The binder covered a surface of peptide methionine sulfoxide reductase MsrB made mostly of loops, where aromatic side chains and a glycine- and proline-rich stretch lay among acidic residues. All structures and binding effects described here were computed, not measured.

Target sequence: MHDLLPCAKSPSAGTKVDIPGVPHHEPAFAPRTRRDPLDKIIKTDAEWRQELTPEQYRVLREAGTEPAFTGRYWNAHEDGMYHCAACGAALFAADTKFDSGTGWPSFTEPAVAEAVETRRDIGFAMIRTEVRCRRCGSHLGHVFDDGPAPGGKRFCINSCSLDLREAGS

Starting design, a 69-residue minibinder with three helices: RELTNEEIRELYRENPDVMRALWRRLMARVRREGEGLSVEEQRALFRRLNRRHNRDTDALLRRLAAARQ

Structure prediction before any mutation:
Amino acid sequence: MHDLLPCAKSPSAGTKVDIPGVPHHEPAFAPRTRRDPLDKIIKTDAEWRQELTPEQYRVLREAGTEPAFTGRYWNAHEDGMYHCAACGAALFAADTKFDSGTGWPSFTEPAVAEAVETRRDIGFAMIRTEVRCRRCGSHLGHVFDDGPAPGGKRFCINSCSLDLREAGS
Amino acid sequence: RELTNEEIRELYRENPDVMRALWRRLMARVRREGEGLSVEEQRALFRRLNRRHNRDTDALLRRLAAARQ
């Protein structure tokens, strides 16, 4: 129990609160090559509902969490790139994926630092850091500080938020 | 014969301590072997050790499945 936190506990009503002045992703020291995806995607809720399955909408737009061990990718090992299921942005390379034993896909880092954004998520008993797609703002999951070196991060992501585009066929 | 996702899920649920021990072993090895390496070398080390961990995990799951009768 103590080793790993659940990747994406169900968000409660307080999960959307930002803590002012705390971007805890500090790129100034350990820079990944920055590629700024300048284009944001803004769509209405009705447009998202038309493009996403009901389950995708619940997770990506309403910050839902899929049950552990039920998604497509928690034990996937294929090579390729995981894209945002909502907007198609590249998010996580498969070679950063690892089995955390939690029942959700876990990654050591995003494909590029600018692929995701983070927000503090403060509940009564716990502080978590939400991870969103930077391009469209969709909920992906959470990031924790209990991951492997060198970054020490575990990005715990809902399979429903991802679409794997495999290397090769 | 490949295990189904449902079989794998049940094995994880039934054997949480064993599966966590494999993960702890990977984490300890990455930390130990990564001392003194550059960040890029640590990334490469993790990718290599993680691939081995995936194979070891698959082998353990097959053994656990066989032991269930």
């Amino acid at each position: 129990m103590h080793d790993l936190l659940p990747c994406a506990k169900s968000p409660s009503a307080g999960t959307k609160v930002d803590i002012p002045g705390v971007p805890h992703h500090e790129p100034a020291f350990a820079p990944r090559t920055r590629r700024d995806p300048l284009d944001k995607i803004i769509k209405t809720d009705a447009e998202w509902r038309q493009e996403l399955t009901p389950e995708q909408y619940r997770v990506l737009r309403e910050a839902g969490t899929e049950p552990a061990f039920t998604g497509r990718y928690w034990n996937a090992h294929e090579d390729g790139m995981y894209h945002c299921a909502a907007c198609g942005a590249a998010l996580f390379a498969a070679d950063t994926k690892f089995d955390s034993g939690t029942g959700w896909p876990s990654f050591t880092e995003p494909a590029v630092a600018e692929a995701v954004e983070t927000r503090r998520d403060i509940g009564f008993a716990m502080i978590r850091t939400e991870v969103r797609c930077r391009r469209c703002g969709s909920h992906l999951g959470h990031v924790f500080d209990d991951g492997p070196a060198p970054g020490g991060k575990r990005f715990c992501i809902n399979s429903c938020s991802l679409d794997l585009r495999e290397a090769g066929s | 014969r490949e295990l189904t996702n449902e079989e794998i899920r049940e094995l994880y649920r039934e054997n949480p301590d064993v599966m966590r021990a494999l993960w702890r072993r990977l984490m300890a090895r990455v930390r130990r072997e990564g001392e003194g390496l550059s960040v890029e070398e640590q990334r490469a080390l993790f990718r290599r050790l993680n691939r081995r961990h995936n194979r070891d995990t698959d082998a353990l799951l097959r053994r656990l499945a066989a032991a269930r009768q």

Each mutant was made from the best design at that point, called the template, and every change was in the binder.

Relative to the starting template, F46N was predicted to bind far worse. Phe46, in helix 3, had rested against the target's Phe98, Thr108 and Pro148. With asparagine there, the binder could not be placed reliably, suggesting that a small polar amide suited this largely nonpolar patch poorly.

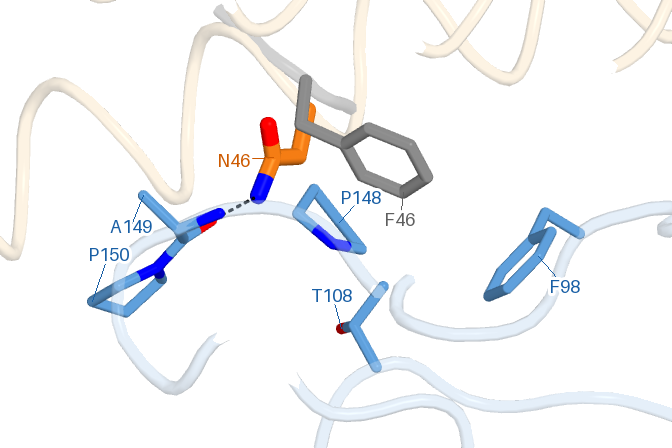
F46N beside target Phe98, Thr108 and Pro148, with the old side chain gray, the new one orange and target residues blue. The close-ups each come from a single predicted structure, whose polar contacts are dashed; a bond that most other predictions lack is treated as absent in the text.

Checked in silico, N5D with Q42D looked like a large downgrade. Asn5 in helix 1 had only grazed target Trp74 and Asn75, while Gln42 in helix 3 had leaned on target Pro150. The mutant gave no trustworthy complex, and neither new carboxylate could be blamed alone.

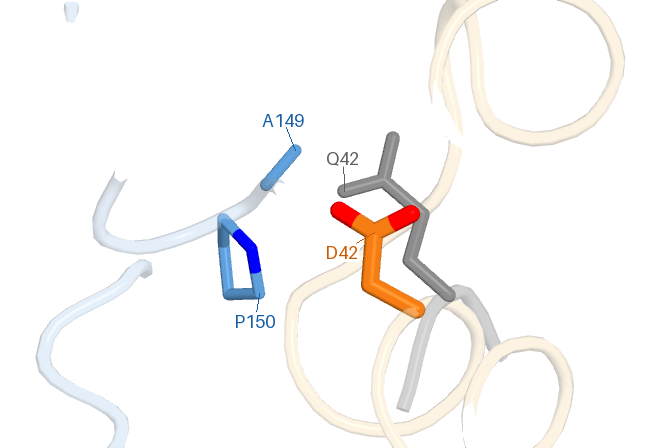
Q42D near target Ala149 and Pro150.

As a result of Q42E, predicted affinity was lost. Glutamate met target Pro150 just as glutamine had. Since the two are similar in shape, the likely cost was holding a negative charge against a nonpolar ring.

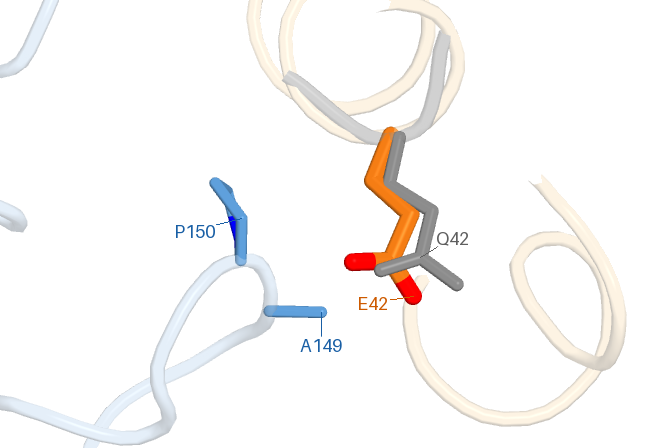
Q42E beside target Ala149 and Pro150.

N54R was favorable for modelled binding and entered the template. Both side chains at this helix 3 position lay against target His77, though the longer arginine may have offered the ring better polar interactions. The gain came despite the loss of a salt bridge from binder Arg24 to target Asp3.

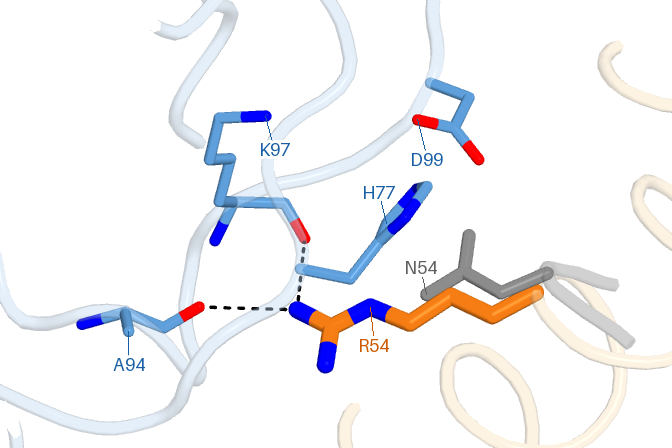
N54R with target His77, Lys97 and Asp99.

Relative to the new template, R24L was expected to bind about the same, and it was not kept. Arg24 in helix 2 now only brushed target His2, and leucine found no lasting partner. Elsewhere, binder Arg20 formed a salt bridge with target Asp3, and target Pro148 traded contact with binder Met27 for binder Trp23.

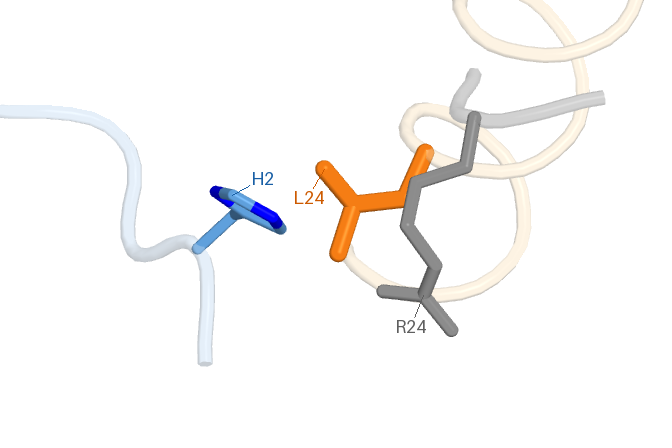
R24L near target His2.

Y12Q with F46W looked like a severe downgrade in silico. Tyr12 in helix 1 had contacted target Phe69, Trp74 and Gly101, and binder Phe46 had sat among target Thr96, Phe98, Thr108 and Pro148. No dependable binding mode remained. Losing one aromatic ring, enlarging the other, or both could have been responsible.

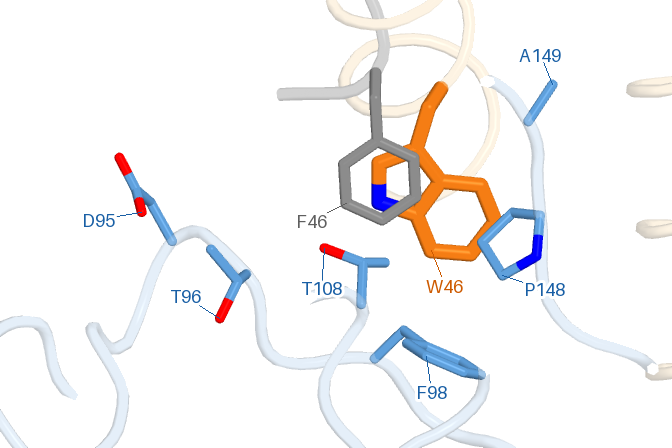
F46W among target Thr96, Phe98, Thr108 and Pro148.

With R20S, computed affinity was neither gained nor lost, and the template stood. Arg20 in helix 2 had only skimmed target His2 and serine made no persistent contact, so there was apparently little to lose.

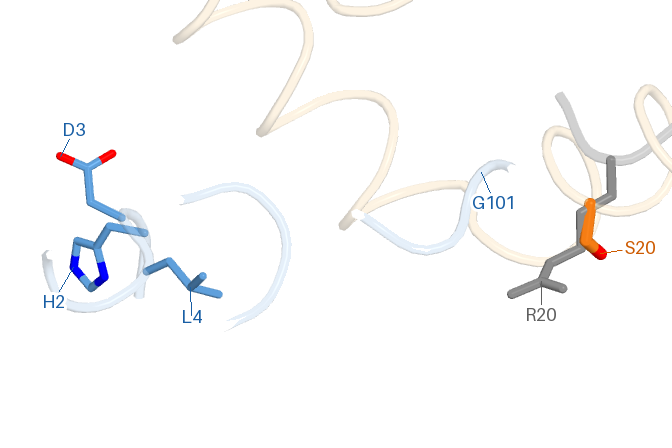
R20S near target His2, Asp3 and Gly101.

R54M was strongly unfavorable for predicted binding. Methionine still reached target His77, and binder Trp23 even added a contact with target Asp99. The contacts did not explain the drop, though it hinted that arginine's charged, hydrogen-bonding tip mattered more than its length.

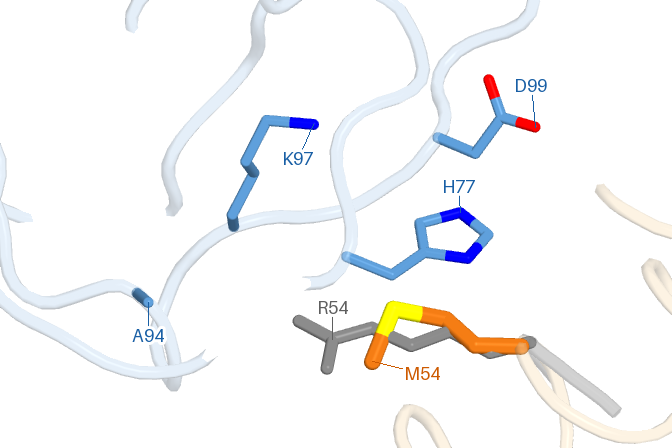
R54M with target His77, Lys97 and Asp99.

Compared with the template, R47Y was predicted to bind far worse. Arg47 in helix 3 had lain against target Asp95 and formed a salt bridge with it. The mutant had no convincing docked position, perhaps because a rigid, neutral ring could not replace that charge pair.

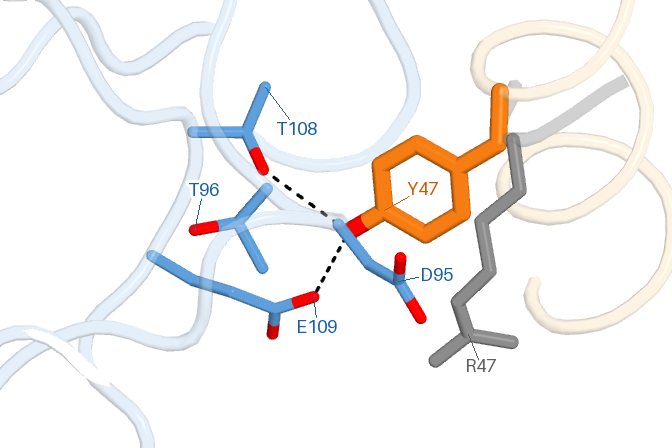
R47Y near target Asp95, Thr96 and Glu109.

Checked computationally, F46V looked like a wash and was not adopted. Valine kept contact with target Pro148 but let go of Thr96, Phe98 and Thr108. Binder Arg24 regained its salt bridge to target Asp3, and binder Gln42 reached target Ala149. These additions may have compensated for a side chain that was smaller but still nonpolar.

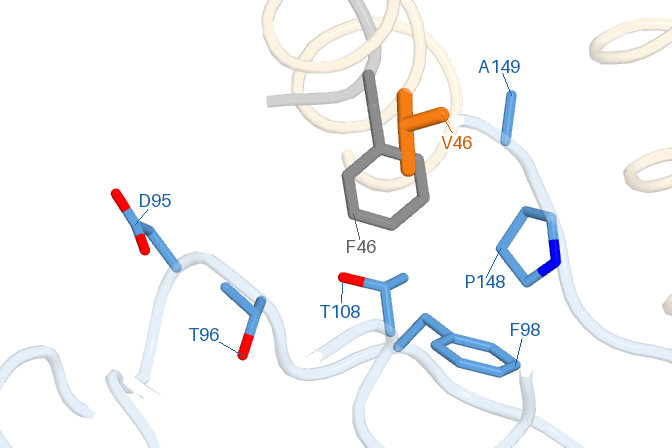
F46V among target Thr96, Phe98, Thr108 and Pro148.

R24Y left predicted affinity about where it was, so arginine stayed. Arginine had made glancing contact with target His2, and tyrosine did the same with His2 and Asp3, consistent with a tolerant position at the rim.

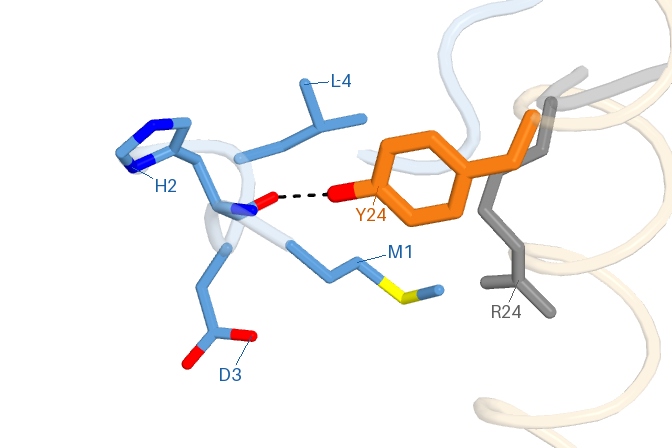
R24Y beside target His2 and Asp3.

I8H was unfavorable for computed binding. Ile8 in helix 1 had touched target Trp74 and Asn75, whereas the more polar histidine kept only Trp74. Packing also lapsed between binder Arg43 and target Glu109 and between binder Arg47 and target Asp95, suggesting a shift felt across the interface.

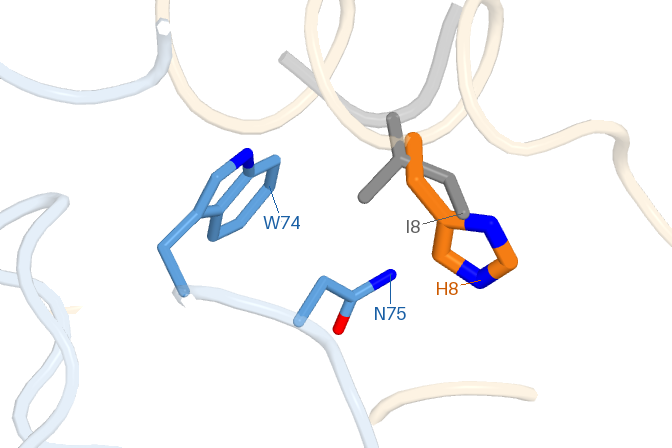
I8H beside target Trp74 and Asn75.

Relative to the template, N5E with R13M was predicted to bind better, and both helix 1 changes were carried forward. Position 5 gave up its faint contact with target Trp74 and Asn75. Methionine settled against target Phe69, where binder Arg13 had lacked a stable partner. That nonpolar contact was a plausible source of the gain, but neither change was tested alone.

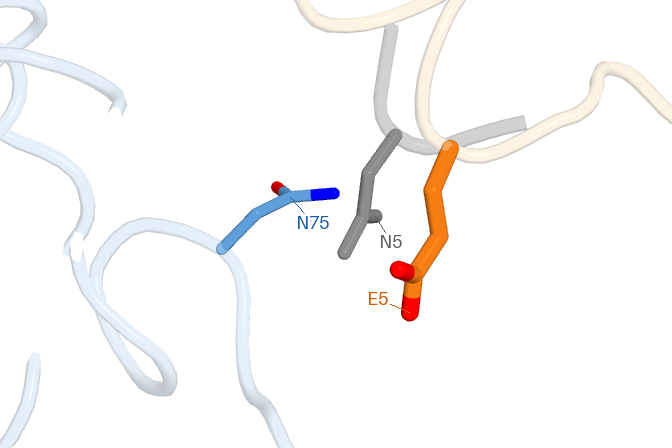
N5E near target Asn75.

In silico, I8W looked like a downgrade. Isoleucine by now only grazed target Trp74 and Asn75, and tryptophan did no more. Binder Met27 lost target Gly147 and Pro148, and binder Val39 lost target Pro150, as though the bulky ring had nudged the binder away from that loop.

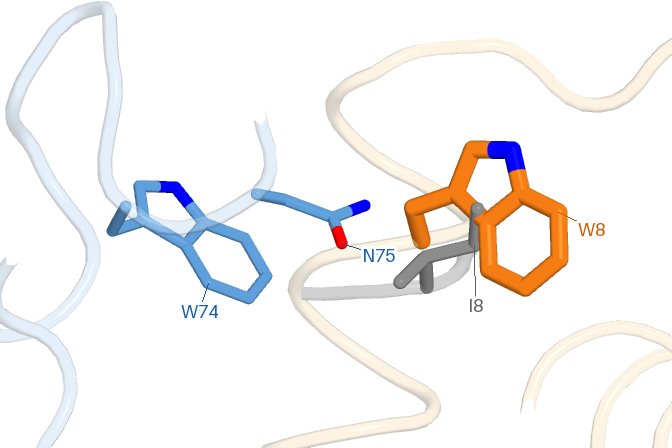
I8W beside target Trp74 and Asn75.

As a result of W23A, a great deal of predicted affinity was gained, and this mutant became the template. Trp23 in helix 2 had pressed on target Phe98 and Ser100. Alanine kept only Ser100, but binder Leu26 and Met27 now reached target Phe98, and binder Arg20 met target Gly101. The large indole had probably propped the helix away from the surface.

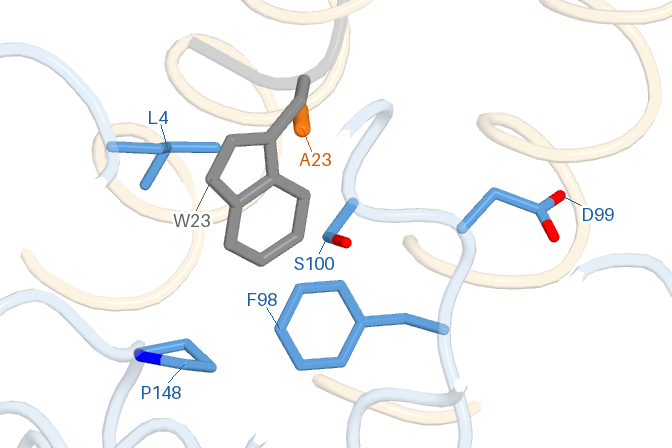
W23A with target Phe98, Asp99 and Ser100.

F46Y was unfavorable for modelled binding. Tyrosine retained phenylalanine's contacts with target Thr96, Phe98, Thr108 and Pro148 and added a hydrogen bond to the Thr96 backbone, while binder Arg47 lost its packing against target Asp95. The new bond may not have repaid the cost of fitting a hydroxyl and stripping it of water.

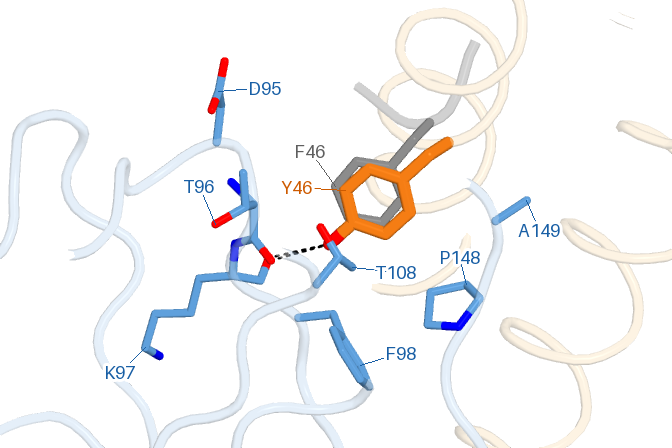
F46Y among target Asp95, Thr96, Phe98 and Pro148.

Against the template, F46D was expected to bind far worse. Phenylalanine had filled the patch around target Phe98 and Pro148, and aspartate yielded no credible complex. As with asparagine, a short polar group seemed ill suited there, and burying a charge is generally costly.

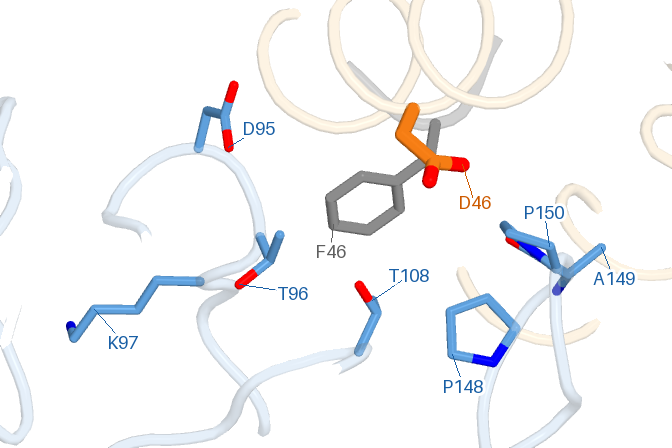
F46D laid onto the template's pose, near target Thr96, Thr108 and Pro148.

Checked in silico, Q42L with R47N looked like a downgrade. Leucine preserved glutamine's contacts with target Ala149 and Pro150, but asparagine scarcely reached target Asp95, against which arginine had rested. The shorter, uncharged side chain at 47 was the likelier cause, although the pair did not isolate it.

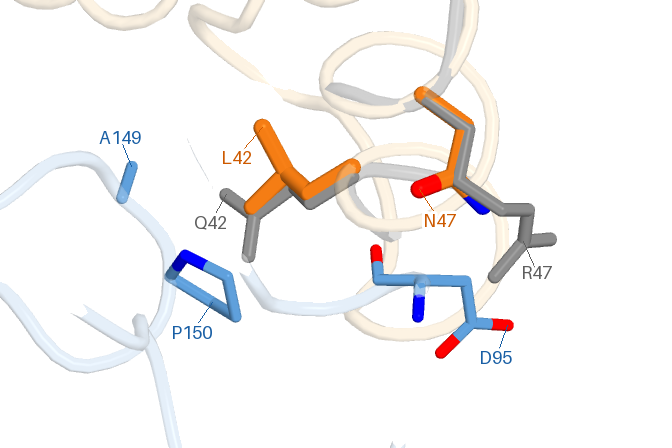
Q42L and R47N with target Asp95, Ala149 and Pro150.

The best design overall carried N5E, R13M, W23A and N54R. It was predicted to bind far better than the start, with a confidently modelled interface.

Final sequence: RELTEEEIRELYMENPDVMRALARRLMARVRREGEGLSVEEQRALFRRLNRRHRRDTDALLRRLAAARQ

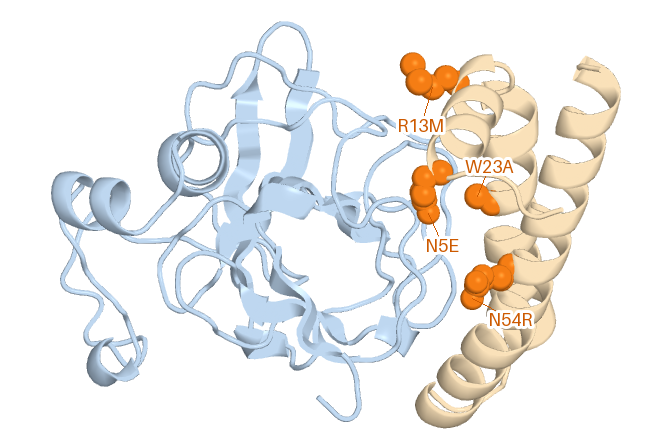
The final complex, with the target pale blue, the binder pale orange and side chains that differ from the start as orange spheres.

On binder helix 3, the predictions favored a nonpolar side chain at 46, facing target Phe98 and Pro148, with phenylalanine and valine about equal. They also favored arginine at 47 beside target Asp95, arginine at 54, which hydrogen-bonded to target His77 in the final model, and neutral glutamine at 42 against target Pro150. On helix 2 they preferred a small residue at 23, apparently letting binder Leu26 and Met27 close on target Phe98, while positions 20 and 24 tolerated the changes tried. On helix 1, the favored design kept Ile8 and set Tyr12 and Met13 against target Phe69, although neither of those two was varied alone. The predictions argued against polar or charged groups at binder position 46, negative charge at 42, replacing either arginine at 47 or 54, histidine or tryptophan at 8, and the bulk of tryptophan at 23.